Researcher: The target is LmbU, from Actinomycetes: MRQQNVPEPTSPSSSMVAGLGGLGKRPNRLMVTRVGLRFPLAVDYEDWELAGTKLAAFADASAWCLGDWVVFGQHRYTDRYRRAVAAAGLDYQTLRNYAWVARRFELSRRRPELSFQHHAEVAALPEHEQNYWLSQAVRNGWSRNQLRQHVRGQRDGVVKEAAAPQLNVPPELVDRWRAAAREKKCSLESWIVQQLNAAAAETLGCSIPA

The starting minibinder is: SEEELEEELVILMAKFAEKVDELFNLIDDLEDAKNAGDEEKAKEIAEKIFEVLEEAFDILEQIEDVLEKLEELEQ

Co-folded model of the target and the binder:
């Protein structure tokens, strides 16, 4: 009988703290913040960018850890927790939202290239749509707001007929494709369609080693 | 008691989550200001980010203290 594989840390909070300590460094290294973070006297833009990146990673890890913490304990304590938070003059909604996002994304599906907030924008969608939109955001370097706009545009947009997908392709790849199309003496669009049709035909033919 | 510590813990977690959420919004605002080329605005936002971060770490310290107390009770 195996009972030890349950992630029932007798203290799920210990896992959360360990995660935060691993990603953001313990507060004693954040005495750096209290010492004023030893930025160069002439604030170097590159050092500023690096510090901002680390701060964003801390915020992301914190939100995931908070969400995971609530998910682990939610069934036994939710009403009591909500009342305690409200009595302290605080809003439980943020914890509830983080838990909801964490529940929607098992660890293996979380994209480290994207923020927690990117995941939150698509958390309500079916898993395959989540994967699609997160991949688009990585490929195109979208901010969370840009991702939101694209997701809302598709949901609110009236695509009456099957609209062709919009592809954001690096210009150097487009240039290479355009050159290939010239070699074949056809338009770029025709060349693209031809290549994709050939690939689809092979896939639908169930080629094994393909 | 364990129940009182658990309630204190969730209150601290809620406070911490509010700071994390503030940080998310400020990071978005900073990116917008940098994209607009507004360096003075970006500096204002960066200063507020450090303020919020310091508050978040103070709360995290308190969380760690509560967790230590809870760990002692479980022994």
């Amino acid at each position: 009988m195996r009972q030890q594989n349950v992630p029932e840390p007798t203290s799920p909070s210990s896992s959360m703290v360990a995660g935060l300590g691993g990603l953001g460094k313990r507060p004693n290294r954040l005495m750096v913040t209290r010492v004023g973070l030893r930025f160069p006297l002439a604030v170097d833009y590159e050092d500023w960018e690096l510090a901002g990146t680390k701060l964003a990673a801390f915020a992301d890890a914190s939100a995931w850890c908070l969400g995971d913490w609530v998910v682990f304990g939610q069934h036994r304590y939710t009403d009591r927790y909500r009342r305690a938070v409200a009595a302290a003059g605080l809003d439980y909604q943020t914890l509830r939202n983080y838990a909801w996002v964490a529940r929607r994304f098992e660890l293996s599906r979380r994209r480290p290239e994207l923020s927690f907030q990117h995941h939150a924008e698509v958390a309500a969608l079916p898993e395959h749509e989540q994967n699609y939109w997160l991949s688009q955001a990585v490929r195109n370097g979208w901010s969370r707001n840009q991702l939101r706009q694209h997701v809302r545009g598709q949901r609110d947009g009236v695509v009456k007929e099957a609209a062709a997908p919009q592809l954001n392709v690096p210009p150097e790849l487009v240039d290479r494709w355009r050159a290939a199309a010239r070699e074949k003496k056809c338009s770029l669009e025709s060349w693209i369609v031809q290549q994709l049709n050939a690939a689809a035909a092979e896939t639908l033919g169930c080629s094994i080693p393909a | 008691s364990e129940e009182e510590l658990e309630e204190e813990l969730v209150i601290l977690m809620a406070k911490f989550a509010e700071k994390v959420d503030e940080l998310f919004n400020l990071i978005d605002d900073l990116e917008d200001a940098k994209n607009a080329g507004d360096e003075e605005k970006a500096k204002e936002i960066a200063e507020k980010i450090f303020e919020v971060l310091e508050e978040a770490f103070d709360i995290l310290e308190q969380i760690e203290d509560v967790l230590e107390k809870l760990e002692e009770l479980e022994q």

Modeller: Every structure and change in binding discussed here is a computed prediction, with no laboratory measurement behind it.

Researcher: What do the binder mutations E7K and F24Q do together, both in helix 1?

Modeller: Computed binding goes down sharply, and the model finds no reliable pose. E7 had a salt bridge with target R80, while F24 packed against target A59, D60, A63, F116 and Q117. Charge reversal and loss of the aromatic ring could each be responsible.

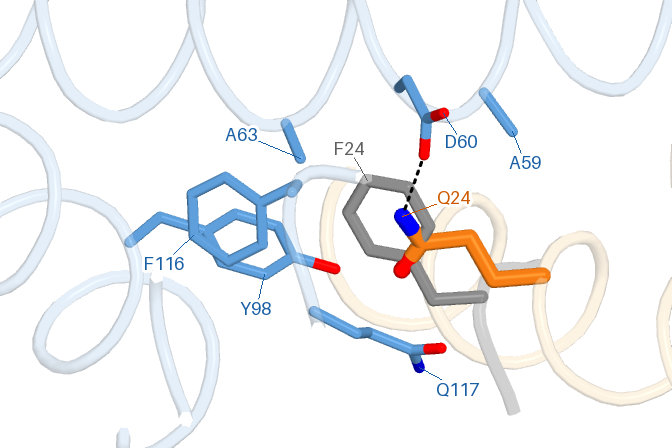
F24Q near target A59, Y98 and F116, with the old side chain gray, the new one orange and target residues blue. In every panel, a dashed line is a polar contact in that particular model; some don't hold up in repeat predictions, and the text doesn't count them.

Researcher: And K34W, further along helix 1?

Modeller: It scores far below the starting design, with no dependable placement. K34 formed a salt bridge with target E49, which bulky, uncharged tryptophan cannot replace.

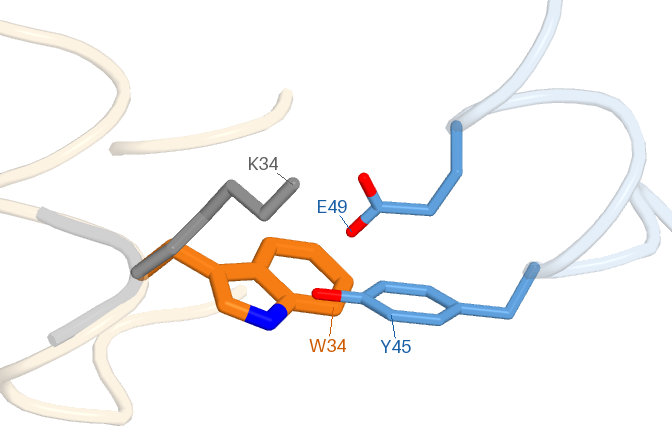
K34W near target Y45 and E49, with the variant laid onto the earlier pose.

Researcher: What about F24H with L67H in helix 2?

Modeller: That variant is computed to be strongly unfavorable. H24 hydrogen-bonds to target D60 and the A59 backbone but loses phenylalanine's packing on A63 and F116. H67 gives up leucine's contact with target S13. The new polar bonds apparently cannot make up for the lost packing.

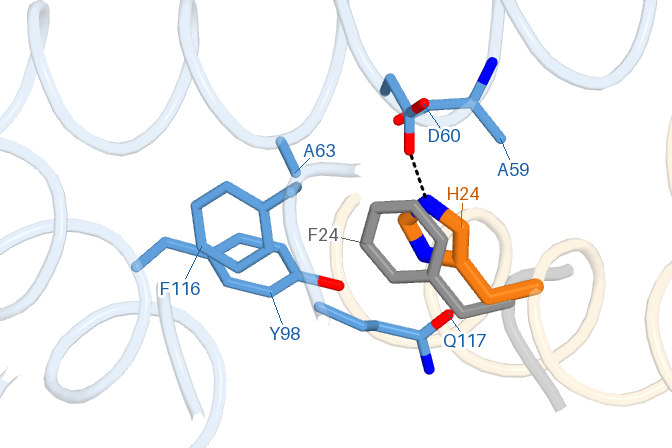
F24H near target A59, D60, A63 and F116.

Researcher: How do E54W and D58A fare in helix 2?

Modeller: Computed binding is essentially unchanged, so the starting design stays. Neither position touches the target consistently, before or after.

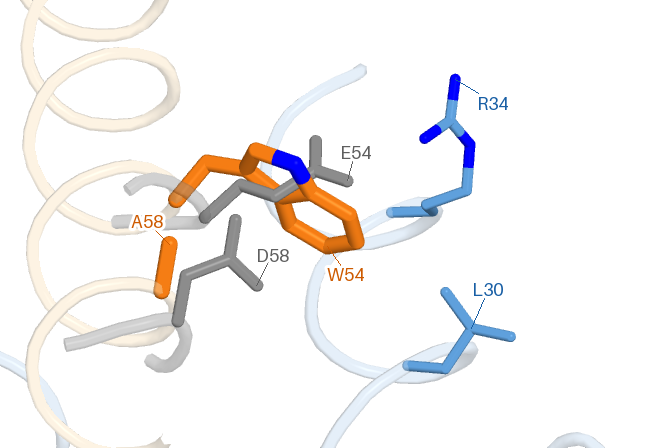
E54W and D58A with target L30 and R34.

Researcher: L23N with K34S?

Modeller: The variant is much less likely to bind, by the model, and its pose is uncertain. Asparagine puts a polar group where L23 packed on target F58, and serine removes the salt bridge to target E49. Either loss could matter.

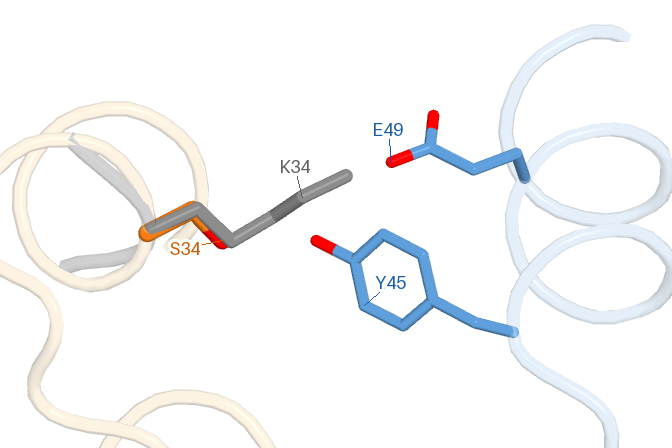
K34S near target Y45 and E49, with the variant laid onto the earlier pose.

Researcher: What happens with A17F, midway along helix 1?

Modeller: It scores far below the start, without a trustworthy pose. Alanine's methyl group sat against target T94 and L95, where a phenyl ring probably has no room.

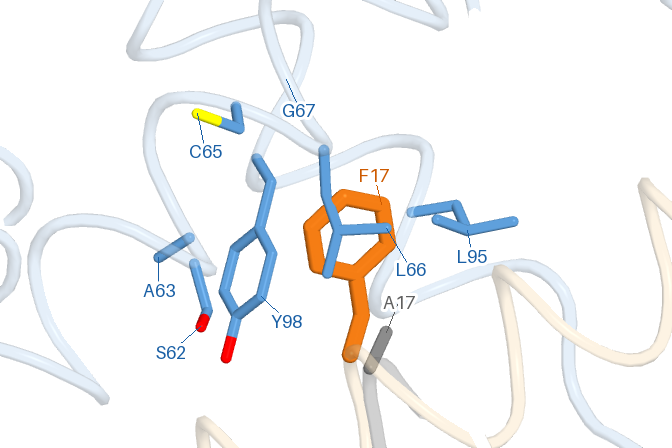
A17F near target L66, L95 and Y98, with the variant laid onto the earlier pose.

Researcher: And F16I with E31M, in the same helix?

Modeller: Computed binding falls steeply, and no clear pose emerges. F16 packed among target L20, F58, S62 and L66, a space that shorter, branched isoleucine may fill poorly. E31 had no lasting contact, so I suspect F16I, though it is not tested alone.

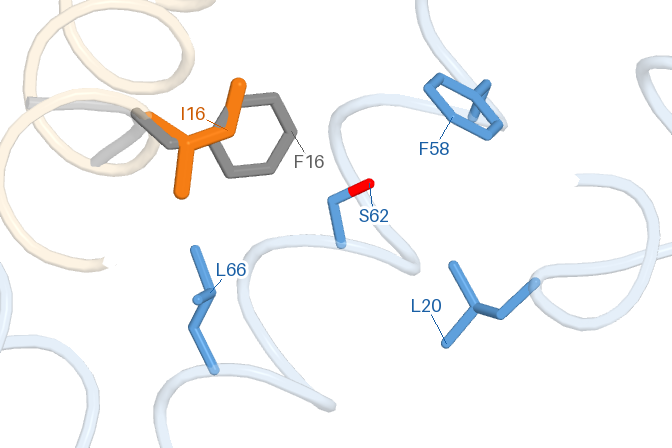
F16I among target L20, F58, S62 and L66.

Researcher: What does A17V do?

Modeller: It is computed to be highly unfavorable, again leaving the pose unresolved. Even valine seems too large against target T94 and L95, and its branching also suits a helix less well than alanine.

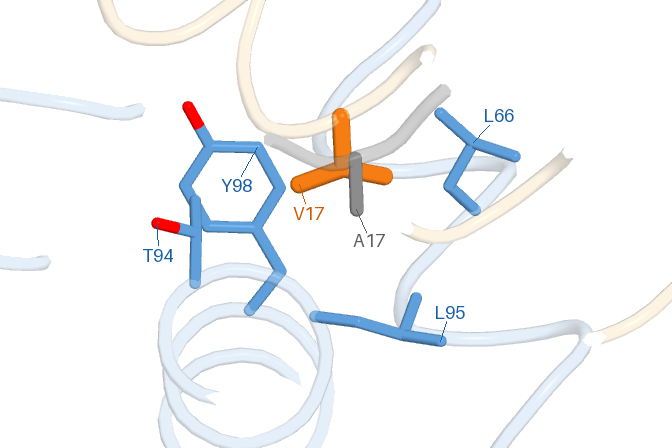
A17V near target L66, T94, L95 and Y98.

Researcher: A17E with A46R?

Modeller: This variant scores far below the start and cannot be placed reliably. Both mutations put long, charged side chains where alanine packed, A17 on target T94 and L95, and A46 of helix 2 on target W48. Their effects are inseparable, but every replacement tried for A17 fits a need for something small.

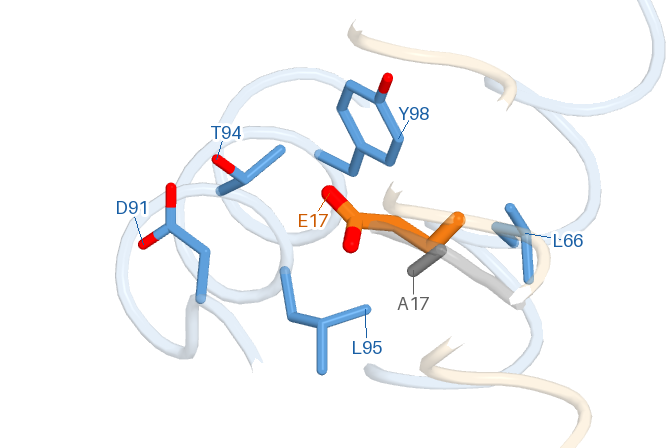
A17E near target D91, T94, L95 and Y98.

Researcher: What about L53Y in helix 2?

Modeller: Computed binding goes up, making this the best design so far. Tyrosine keeps leucine's contacts with target L55 and F58, and its broader ring may cover them more fully. Elsewhere, binder D21 gains packing on target T94, while binder M13 leaves target L95.

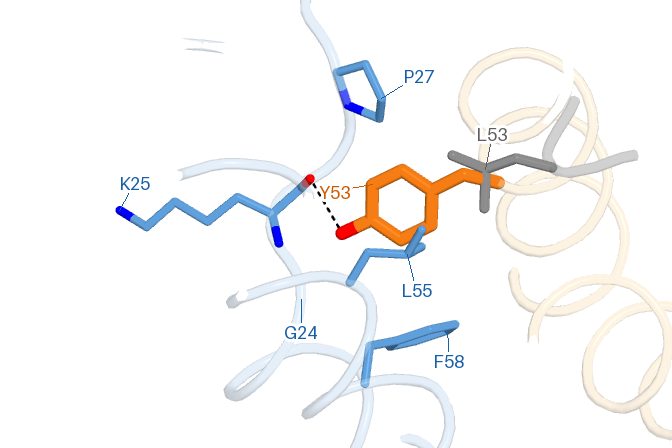
L53Y near target G24, L55 and F58.

Researcher: Then E64F, later in that helix?

Modeller: It scores below the best design so far and is set aside. E64 packed on target V17, whereas phenylalanine finds no stable partner. The pose shifts, and binder F57 loses target F58. Added hydrophobicity seems of little use without a surface to meet.

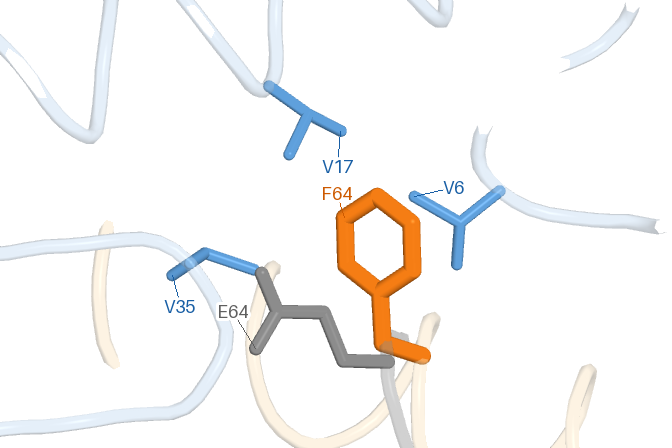
E64F with target V6, V17 and V35.

Researcher: How about E39R and F50I, both in helix 2?

Modeller: The variant is more likely to bind, by the model, so both mutations carry forward alongside Y53. E39 had no regular partner, but R39 packs on target Y45 and forms a salt bridge with target E46. I50 keeps target W48 and trades target F39 for L41. The pose moves too, so neither mutation can take sole credit.

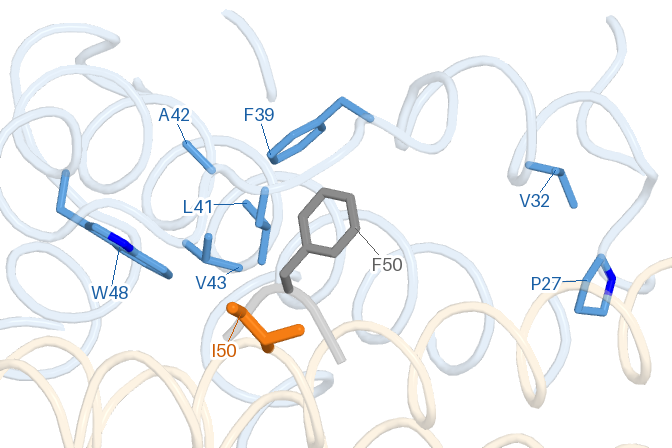
F50I near target F39, L41 and W48.

Researcher: What do D21N, I50E and Y53L do?

Modeller: Computed binding goes down, and the variant is dropped. D21 hydrogen-bonded to target Y98, which N21 only grazes. Charged E50 leaves target L41 and W48 for L37. L53 retains target L55 and F58, but loses the contacts tyrosine had made with L41 and F39, including a backbone hydrogen bond. Any of these may contribute, as may a shifted pose.

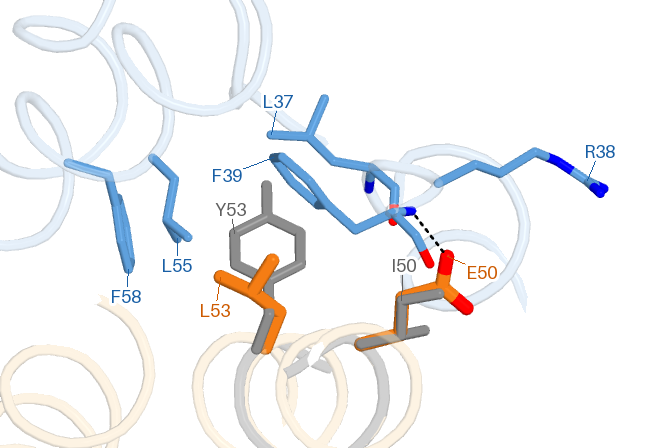
Y53L and I50E near target L37, F39, L55 and F58, with the old binder laid onto the new pose.

Researcher: E7K with K43G?

Modeller: That scores far below the best design so far. K7 loses glutamate's salt bridge with target R80 and its packing on Y81 and A84, merely brushing A87 and A88 as the pose changes. K43 had little contact with target Y45 and G43 has none, though glycine may also loosen helix 2.

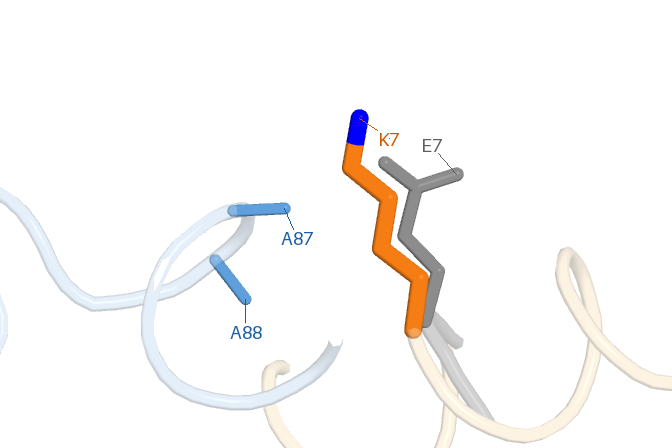
E7K near target A87 and A88, with the old binder laid onto the new pose.

Researcher: And L30W in helix 1, with I49M and F57M in helix 2?

Modeller: The variant is computed to be favorable and becomes the best design so far. L30 only skimmed target W48, whereas W30 lies across target E49, G52 and T53. M49 keeps target L55 and exchanges W48 for G52. M57 holds target F58 but gives up L37 and R38. Glycine's missing side chain plausibly leaves room for the larger groups at 30 and 49, although the pose shifts and no mutation is isolated.

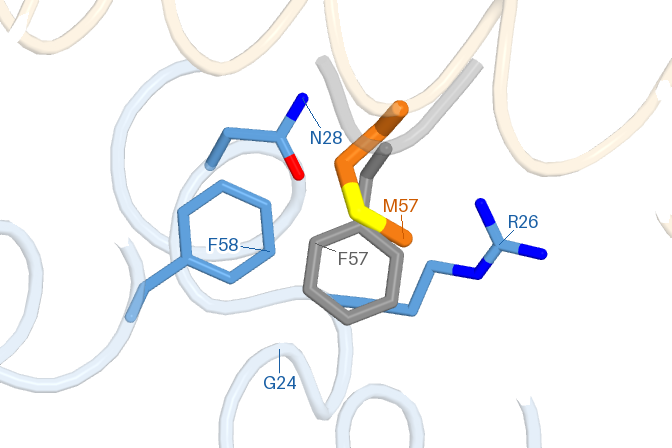
F57M near target G24, R26 and F58, with the old binder laid onto the new pose.

Researcher: What about E7G, L23F and E71Q?

Modeller: Computed binding drops a long way. G7 loses the salt bridge with target R80 and hardly reaches Y81. F23 keeps target F58 and A59 and adds L55, but the pose shifts and binder I11 loses target A84 and V85. Position 71 stays off the interface. Losing E7 is a plausible cause, though the larger F23 could also disturb the fit.

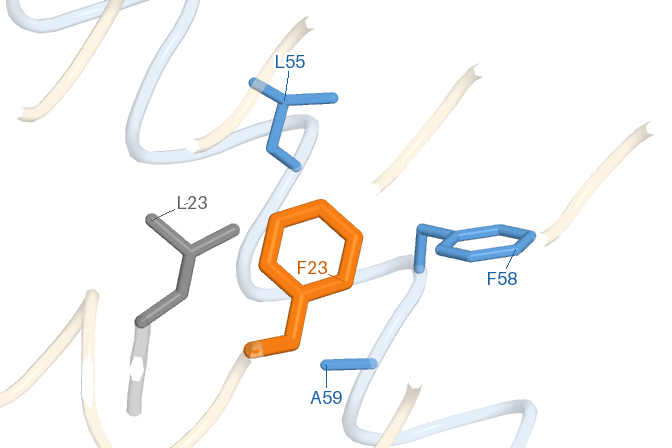
L23F against target L55, F58 and A59.

Researcher: And E47A in helix 2?

Modeller: It scores about level with the best design so far and is not kept. Alanine packs on target W48 as glutamate did, suggesting that this contact does not need the charge.

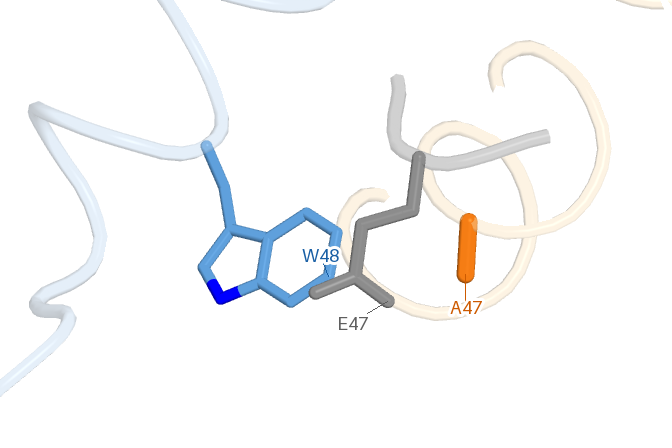
E47A beside target W48.

Researcher: Which design comes out best overall?

Modeller: The one carrying L30W, E39R, I49M, F50I, Y53 in place of leucine, and F57M. It scores far above the start, with a confidently predicted interface.

Its sequence is: SEEELEEELVILMAKFAEKVDELFNLIDDWEDAKNAGDREKAKEIAEKMIEVYEEAMDILEQIEDVLEKLEELEQ

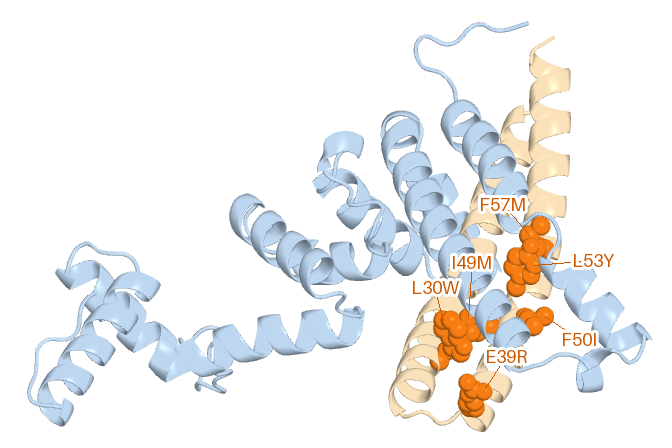
The final complex, with the target pale blue, the binder pale orange and side chains that differ from the start as orange spheres.

Researcher: What does this target want from a binder?

Modeller: The predictions favor a largely hydrophobic face on helix 1: F16 among target L20, F58 and L66, a small A17 against target T94 and L95, L23 on target F58, and F24 by target A63 and F116. Around it, they favor an acidic residue at 7 for target R80, a basic one at 34 for target E49, and D21 hydrogen-bonding to target Y98. Only A17 and K34 among these are tested singly.

The higher-scoring designs also put tyrosine at 53 against target L55 and F58. As groups, the predictions favor R39 and I50 near target Y45 and W48, and W30, M49 and M57 along the target helix running from E49 to F58.

They argue against enlarging A17, making the hydrophobic face polar, removing the charges at 7 and 34, or adding aromatic bulk where it finds nothing to pack against.